# Nanobody design against a DUF3368 domain-containing protein

Target, a DUF3368 domain-containing protein from Bacteroidota: MPDQEKQIEQIDWIKVKAPQDQGMIVQLLEKIGLGEAESIVLAMEEQAKYLIIDEYKGRMIADSYGIKIVGILGVLIQAKQKGAISAAKPHIDQLIEIGFRLDKKLIERVLKGLGEL

Starting nanobody, numbered sequentially along its chain: QVQLQESGGGLVQAGGSLRLSCAASGGKILLLLMGWFRQAPGKEREFVAASDYIDGSTYYADSVRGRFTISRDNAKNTVYLEMNSLKPEDTAVYYCAASDNNLRPLSRPENVNFWGQGTQVTVSS

The two are predicted to dock like this:
């Protein structure tokens, strides 16, 4: 995790920013994890077109603020279930390689549910 | 082809408890969202609770928060609703609900892909 974070910061098409509204982050932490709370606050501060968020409670909160969302893990699961891809694992590995931060516990749960562990 | 089968409904006194179960069968589809709606006579079907497969998170309607607990056994493809401190206004037909995607919230009934047949819960004074 720490080594991946440092590598991501050196990728020129990815910018790492911290949200500034700490009070809102604290309020959201009562409902969701730190990463989701920071992502939602940052999306509002930057007026992002899309927020990538896979956790359901975080998506519901983001939706309530009018933030458009994309769930990458959910999309890959749907693609496999519809036969558009044969396996999710290679695509997840590729996303990680290009710099996406995906929670290892979520990846493990998804792959286990798809029979790819 | 996915079929949802509820069980555990019945008659209970106010302040009592009930546990509903919903087992999913008949499909190879991973159900990303599973949860519960309810419908009282003469009212629209309303969201009760949901559980997300990916992160294990749960969400509740405000009217049941703190009294109801949703849980999920992924090995059995089963979702549970533990209902405590029941009130007469909780009387309704409870429907199991599921979706094969989690891009849209289960709290809106138009996002539900699969419905159970429902189980009656009656809470008497």
């Amino acid at each position: 995790m720490p080594d991946q974070e440092k590598q991501i910061e050196q990728i020129d098409w990815i910018k790492v920013k911290a949200p500034q509204d700490q009070g809102m982050i604290v309020q959201l932490l009562e409902k969701i994890g730190l990463g989701e709370a920071e992502s939602i606050v940052l999306a509002m501060e930057e007026q992002a077109k899309y927020l990538i968020i896979d956790e359901y409670k975080g998506r519901m909160i983001a939706d309530s603020y009018g933030i458009k969302i994309v769930g990458i893990l959910g999309v890959l699961i749907q693609a496999k279930q519809k036969g558009a891809i044969s396996a999710a694992k290679p695509h997840i590995d590729q996303l990680i390689e290009i710099g996406f931060r995906l929670d290892k516990k979520l990846i493990e749960r998804v792959l286990k549910g798809l029979g790819e562990l | 082809q996915v079929q949802l089968q509820e069980s555990g409904g019945g008659l209970v006194q106010a302040g009592g408890s009930l546990r509903l179960s919903c087992a999913a069968s008949g499909g190879k589809i991973l159900l990303l969202l599973m949860g519960w709606f309810r419908q009282a006579p003469g009212k629209e079907r309303e969201f009760v609770a949901a559980s997300d497969y990916i992160d294990g998170s749960t969400y509740y309607a405000d009217s049941v928060r703190g009294r109801f607990t949703i849980s999920r056994d992924n090995a059995k493809n089963t979702v549970y609703l533990e209902m405590n401190s029941l009130k007469p206004e909780d009387t309704a037909v409870y429907y199991c609900a599921a979706s094969d995607n989690n891009l849209r919230p289960l709290s809106r009934p138009e996002n539900v892909n699969f419905w159970g047949q429902g189980t009656q819960v009656t809470v008497s004074s």

All structures and outcomes here were predicted by computer, and none was tested experimentally.

## Round 1: phenylalanine in place of Asp52, isoleucine in place of Tyr59, phenylalanine in place of Leu103

With these replacements, predicted affinity increased over the starting design, and the variant became the running best. The start had no reliable binding pose. Now, in CDR2, Phe52 lay against target Tyr56 and Arg59, and Ile59 against target Tyr56, Lys57 and Met60. In CDR3, Phe103 met target Val70. Nonpolar packing plausibly anchored the binder, though no single replacement could be credited.

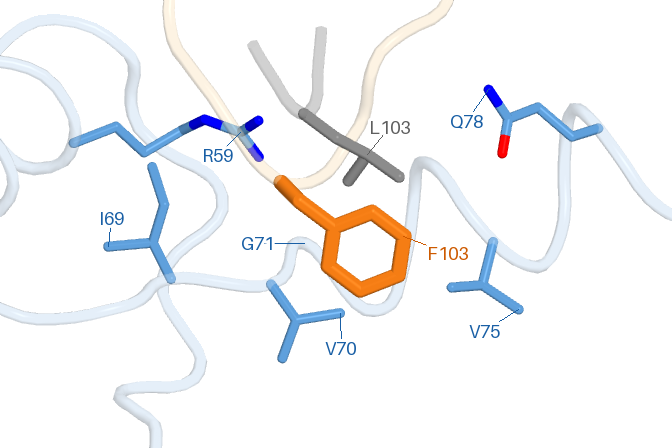
Phenylalanine (orange) in place of Leu103 (gray), with target residues in blue, including Arg59, Ile69 and Val70. Dashes in these pictures mark polar contacts in a single prediction; the text follows the consensus of the predictions, so the two can differ.

## Round 2: methionine in place of Leu106

Predicted affinity for the Met106 variant went up, and it was carried forward. This CDR3 residue kept its backbone hydrogen bond to target Tyr56. Elsewhere, binder Leu32 reached target Gly74, while binder Arg104 lost its salt bridge to target Asp63. These shifts did not clearly explain the gain.

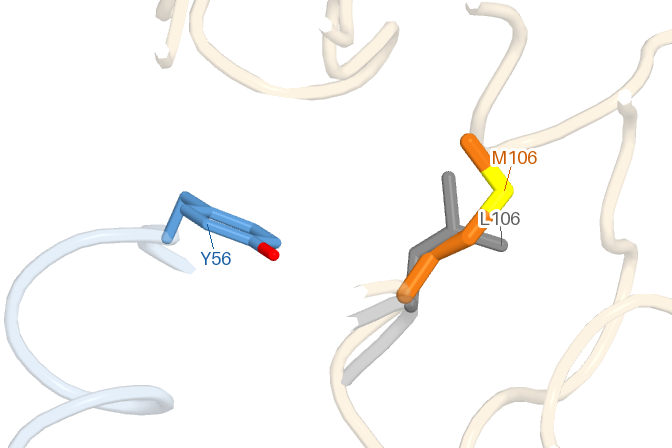
Methionine in place of Leu106, with target Tyr56.

## Round 3: lysine in place of Leu30, leucine in place of Tyr53, isoleucine in place of Pro105

Modelled binding worsened sharply, leaving no credible pose, and the running best stood. Leu30 in CDR1 had rested on target Ile77, and Pro105 in CDR3 on target Tyr56, Met60 and Asp63. Tyr53 in CDR2 had hydrogen-bonded to the target backbone at Arg109 and Gly113. Added charge, a lost hydroxyl or a looser loop could each have been responsible.

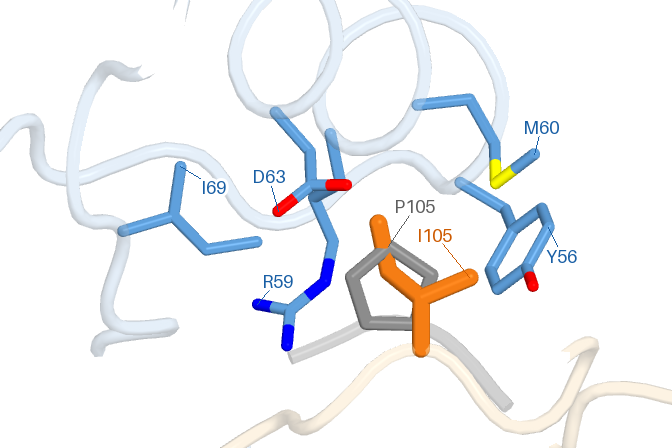
Isoleucine in place of Pro105, overlaid on the earlier pose, with target Tyr56, Met60 and Asp63.

## Round 4: glutamate in place of Leu33

Glu33 in the binder was expected to raise affinity greatly, and the variant became the running best. Leucine at this CDR1 position had simply packed against target Tyr56. Glutamate kept that packing and added a hydrogen bond, probably because its carboxylate suited the tyrosine hydroxyl.

Binder Ser107 also gained contact with target Met60. The improvement came despite binder Leu32 leaving target Gly74 and binder Tyr53 giving up its hydrogen bonds to the target backbone.

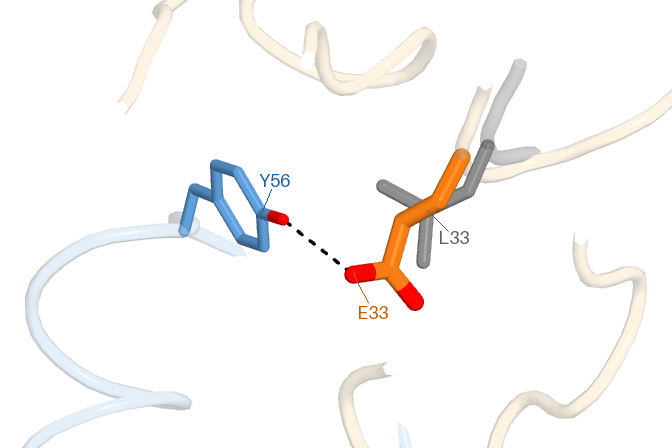
Glutamate in place of Leu33, with target Tyr56.

## Round 5: leucine in place of Phe52, leucine in place of Tyr53, histidine in place of Ser57

The predicted effect on binding was strongly unfavorable, with no dependable pose, and the variant was dropped. Phe52 had covered target Tyr56 and Arg59, Tyr53 now packed against target Ile77, and Ser57 had only grazed target Tyr56. Removing neighboring aromatic rings may have stripped CDR2 of its packing surface.

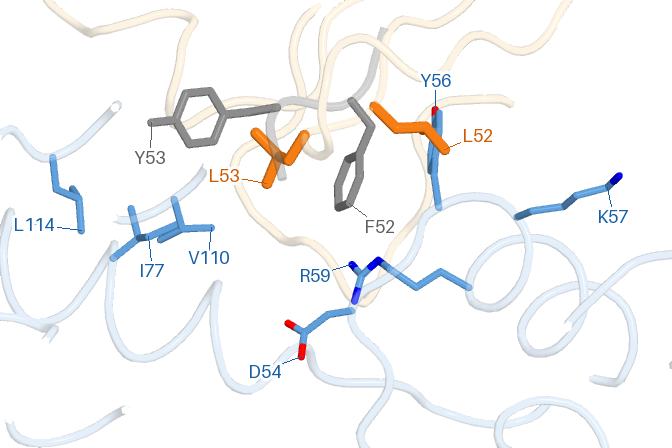
Leucines in place of Phe52 and Tyr53, overlaid on the earlier pose, with target Tyr56, Arg59 and Ile77.

## Round 6: isoleucine in place of Leu30

In the Ile30 variant, predicted affinity fell far below the running best. Leucine had nestled against target Ile77 and Gln81, whereas its isomer made no lasting contact. Binder Leu31 took over at Gln81, and binder Asp55 came near the like-charged target Glu55. Branching closer to the backbone may have spoiled the fit.

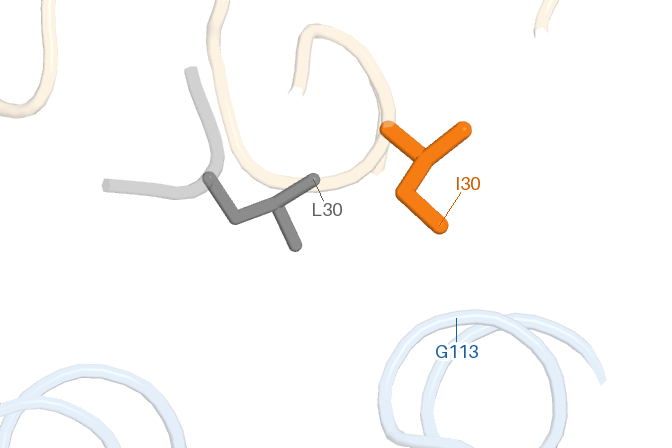
Isoleucine in place of Leu30, with the old binder overlaid on the new pose and target Gly113 shown.

## Round 7: phenylalanine in place of Leu30

Predicted affinity for the Phe30 variant went down steeply. The ring also failed to settle on the target, and binder Leu31 again met target Gln81. Binder Asn102 traded its hydrogen bond to the backbone of target Gly71 for one to target Gln78, and touched target Val75. Position 30 apparently needed leucine's shape as well as its hydrophobicity.

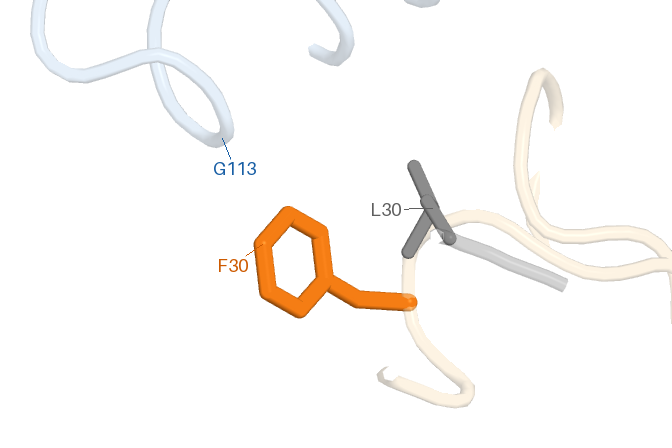
Phenylalanine in place of Leu30, with the old binder overlaid on the new pose and target Gly113 shown.

## Round 8: isoleucine in place of Ala50, glutamate in place of Phe52, leucine in place of Gly56

Computed binding worsened greatly, and no trustworthy pose emerged. Binder Ala50 and Phe52 had both packed against target Tyr56, while binder Gly56 had brushed target Arg109. Enlarging small residues could have crowded CDR2, and glutamate offered no substitute for a ring, but these effects were inseparable.

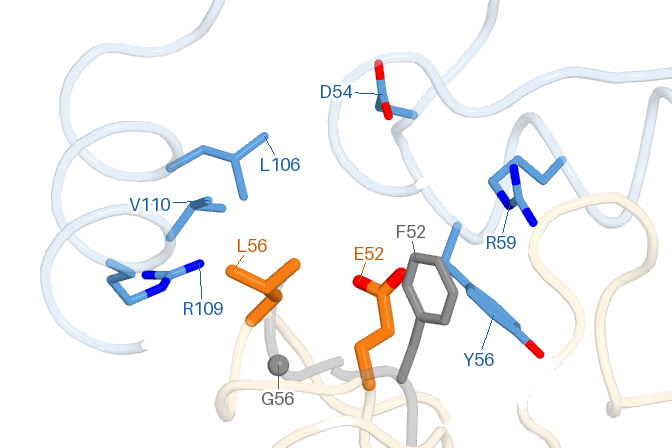
Glutamate in place of Phe52 and leucine in place of Gly56, with target Tyr56, Arg59 and Arg109.

## Round 9: threonine in place of Ile29, aspartate in place of Phe52, arginine in place of Tyr53

These replacements were expected to lower affinity and were not kept. Thr29 skimmed target Gln78 and Gln81, where isoleucine had made no stable contact. Asp52 retained target Tyr56, which binder Asp55 also packed against, but lost target Arg59. Arg53 left target Ile77 and only grazed target Arg109. Weaker aromatic packing was a plausible cause.

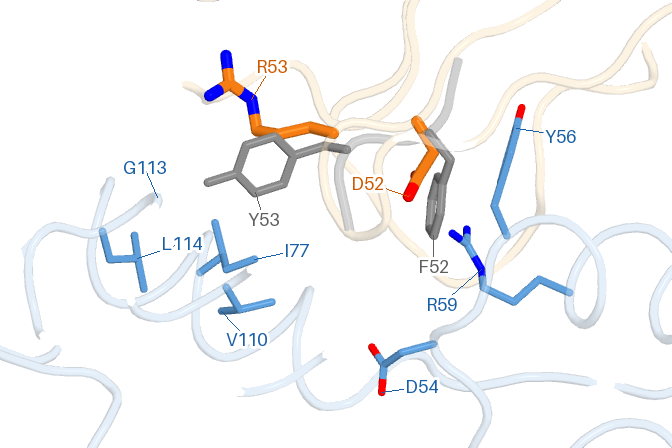
Aspartate in place of Phe52 and arginine in place of Tyr53, with target Tyr56, Arg59 and Ile77.

## Round 10: isoleucine in place of Phe103

The modelled effect of Ile103 on binding was unfavorable. Phenylalanine had packed against target Val70, but isoleucine made only glancing contact with target Tyr50, Arg59 and Ile69. The smaller side chain probably could not cover this nonpolar loop surface as well.

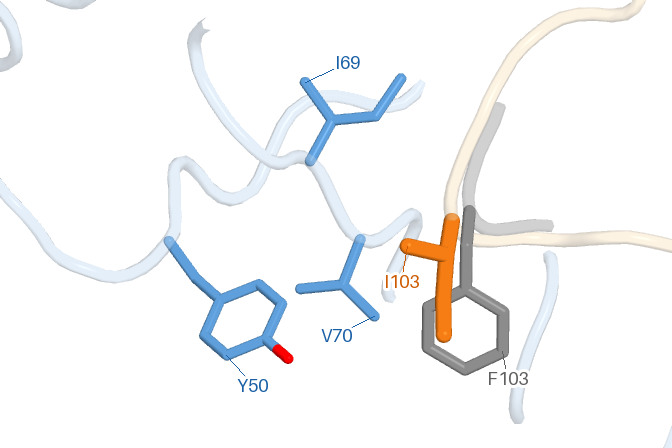
Isoleucine in place of Phe103, with target Tyr50, Ile69 and Val70.

## Round 11: glutamate in place of Leu30, arginine in place of Asp55, methionine in place of Phe103

Predicted affinity decreased drastically relative to the running best, and no reliable pose remained. Binder Asp55 had hydrogen-bonded to the backbone of target Tyr56, a role arginine might not reproduce. The variant also disturbed two nonpolar positions that had already proved sensitive, so the charge reversal could not be singled out.

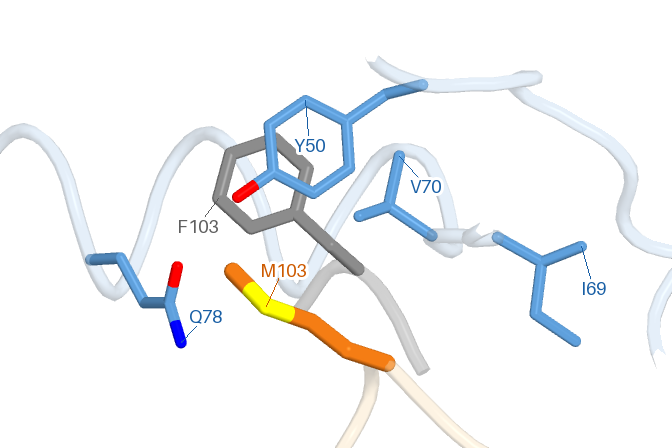
Methionine in place of Phe103, with target Tyr50, Ile69 and Val70.

## Round 12: leucine in place of Glu33, serine in place of Tyr53, glutamine in place of Arg104

Predicted affinity for this variant went down sharply, with no convincing pose. Leucine undid round 4 and could not hydrogen-bond through its side chain to target Tyr56. Serine lacked the ring that had met target Ile77. Neutral glutamine could not form the salt bridge to target Asp63, which Arg104 had regained in the running best.

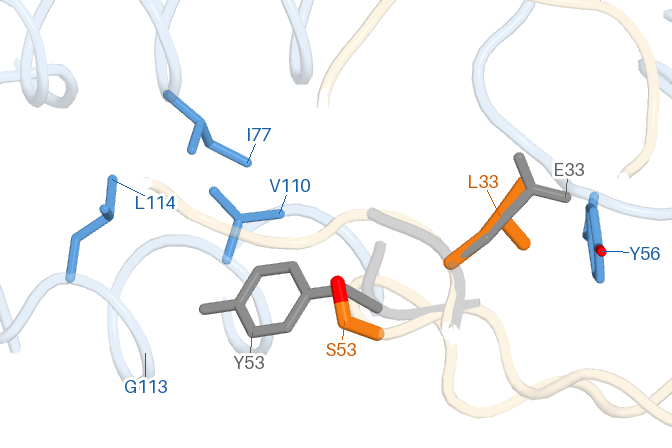
Serine in place of Tyr53 and leucine in place of Glu33, overlaid on the earlier pose, with target Tyr56 and Ile77.

## Round 13: leucine in place of Ile54, phenylalanine in place of Asp55, threonine in place of Arg104

Modelled binding worsened severely, and the pose became uncertain. Binder Ile54 had packed against target Leu106 and hydrogen-bonded through its backbone to target Arg109. Leucine changed that shape, phenylalanine removed the hydrogen-bonding carboxylate of binder Asp55, and threonine removed the charge facing target Asp63. Any of these might have contributed.

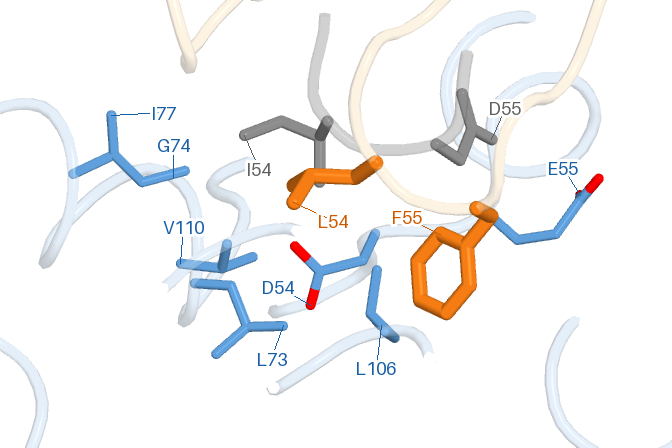
Leucine in place of Ile54 and phenylalanine in place of Asp55, with target Glu55, Leu106 and Val110.

## Round 14: lysine in place of Asn102

Lys102 was expected to lower affinity greatly and gave no credible pose. Asparagine at this CDR3 position had lain against target Gly71 and Gly74, hydrogen-bonding to the Gly71 backbone and, through its own backbone, to target Arg59. Glycines let a partner approach the main chain closely, which probably suited a compact amide better than a long, charged side chain.

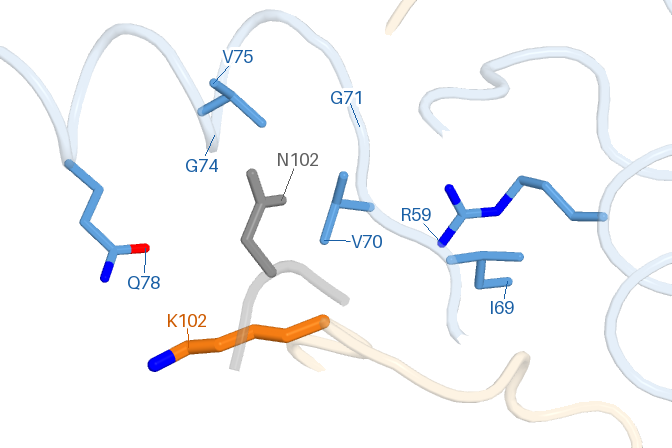
Lysine in place of Asn102, with target Arg59, Gly71 and Gly74.

## Round 15: leucine in place of Phe52

The predicted effect of Leu52 alone was strongly unfavorable, again without a dependable pose. This replacement was thus enough to produce a loss like that of round 5. Flat aromatic rings pack well against tyrosine and arginine, which may explain why target Tyr56 and Arg59 favored phenylalanine.

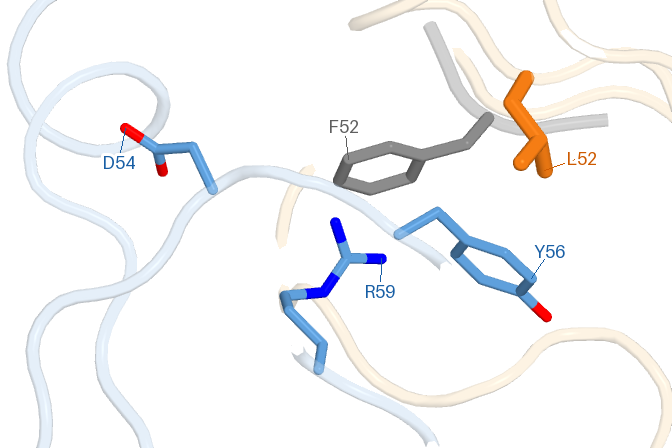
Leucine in place of Phe52, with target Tyr56 and Arg59.

## Round 16: leucine in place of Ile54, glycine in place of Asn102, arginine in place of Ser107

This variant's predicted affinity fell far below the running best, and no firm pose was found. Leucine altered the side chain facing target Leu106, glycine removed the amide bonded to target Gly71, and arginine put bulk and charge where serine had touched target Met60. Their separate costs remained unknown.

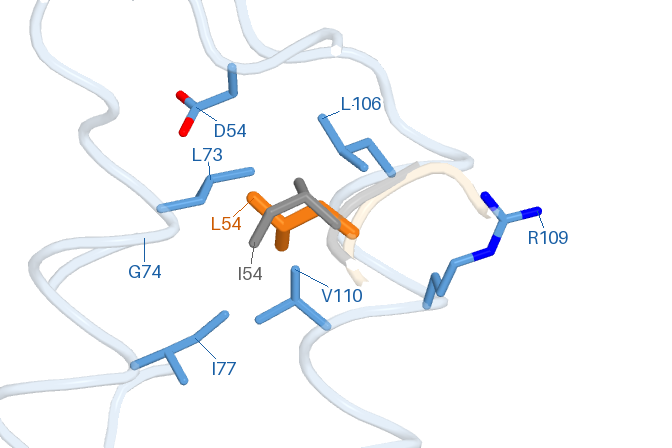
Leucine in place of Ile54, with target Leu106, Arg109 and Val110.

## Round 17: isoleucine in place of Phe52

Predicted affinity for the Ile52 variant went down steeply. Isoleucine still touched target Tyr56 but lost target Arg59. The hydrogen bonds from binder Glu33 to target Tyr56 and from binder Asn102 to target Gly71 disappeared. Binder Ile54 slid from target Leu106 to Val110, and binder Asp55 approached target Glu55. The ring seemed to help hold the wider interface in register.

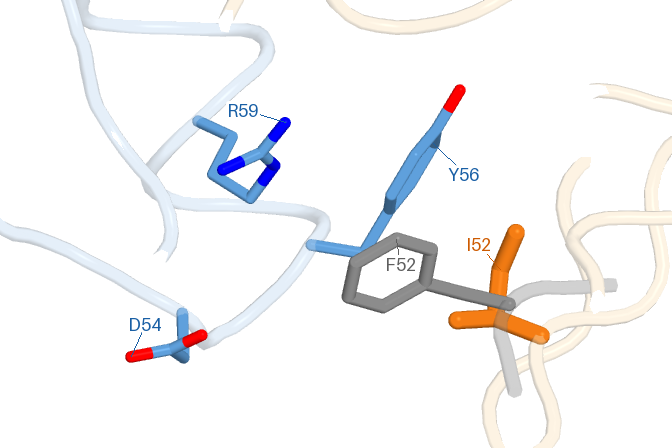
Isoleucine in place of Phe52, with target Tyr56 and Arg59.

## Round 18: tyrosine in place of Gly56

Computed binding with tyrosine at binder position 56 worsened. The ring packed against target Arg109, which glycine had scarcely reached. However, binder Asn102 left target Gly71 for target Val75 and Gln78, and binder Leu31 met target Gln81. As in round 7, the new contacts apparently did not repay the displacement.

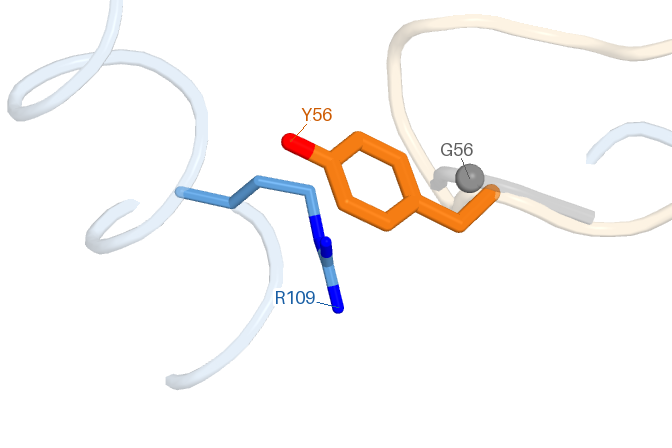
Tyrosine in place of binder Gly56, with target Arg109.

## The final design

The best design overall came from round 4 and carried Glu33, Phe52, Ile59, Phe103 and Met106. Its predicted binding was far better than that of the start, and its interface was modelled with moderate confidence.

Final sequence: QVQLQESGGGLVQAGGSLRLSCAASGGKILLLEMGWFRQAPGKEREFVAASFYIDGSTIYADSVRGRFTISRDNAKNTVYLEMNSLKPEDTAVYYCAASDNNFRPMSRPENVNFWGQGTQVTVSS

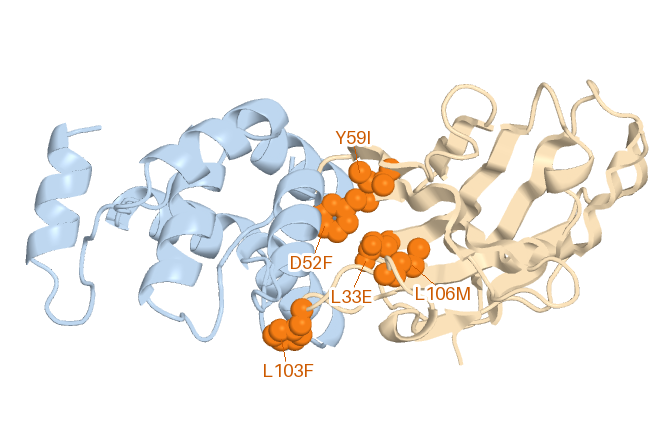
The final complex, with the target pale blue, the binder pale orange and side chains that differ from the start as orange spheres.

## What this target wants from a binder

The predictions favored a binder built around target Tyr56, with a hydrogen-bonding glutamate at binder position 33 and an aromatic ring at 52 that also reached target Arg59. Single replacements further supported leucine at 30 against target Ile77 and Gln81, a compact asparagine at 102 against target Gly71, and phenylalanine at 103 against target Val70. Methionine was preferred to leucine at binder position 106, for unclear reasons.

Binder Tyr53, Ile54 and Ile59 supplied further packing, Asp55 a hydrogen bond, Pro105 and Ser107 contact with target Met60, and Arg104 a salt bridge to target Asp63. These were changed only in combinations, so their individual importance was less certain.

The predictions argued against treating hydrophobic residues as interchangeable at binder positions 30, 52 and 103, putting lysine at 102, or adding a bulky ring at 56. Fresh contacts did not compensate when the established ones around target Tyr56 and Gly71 were lost.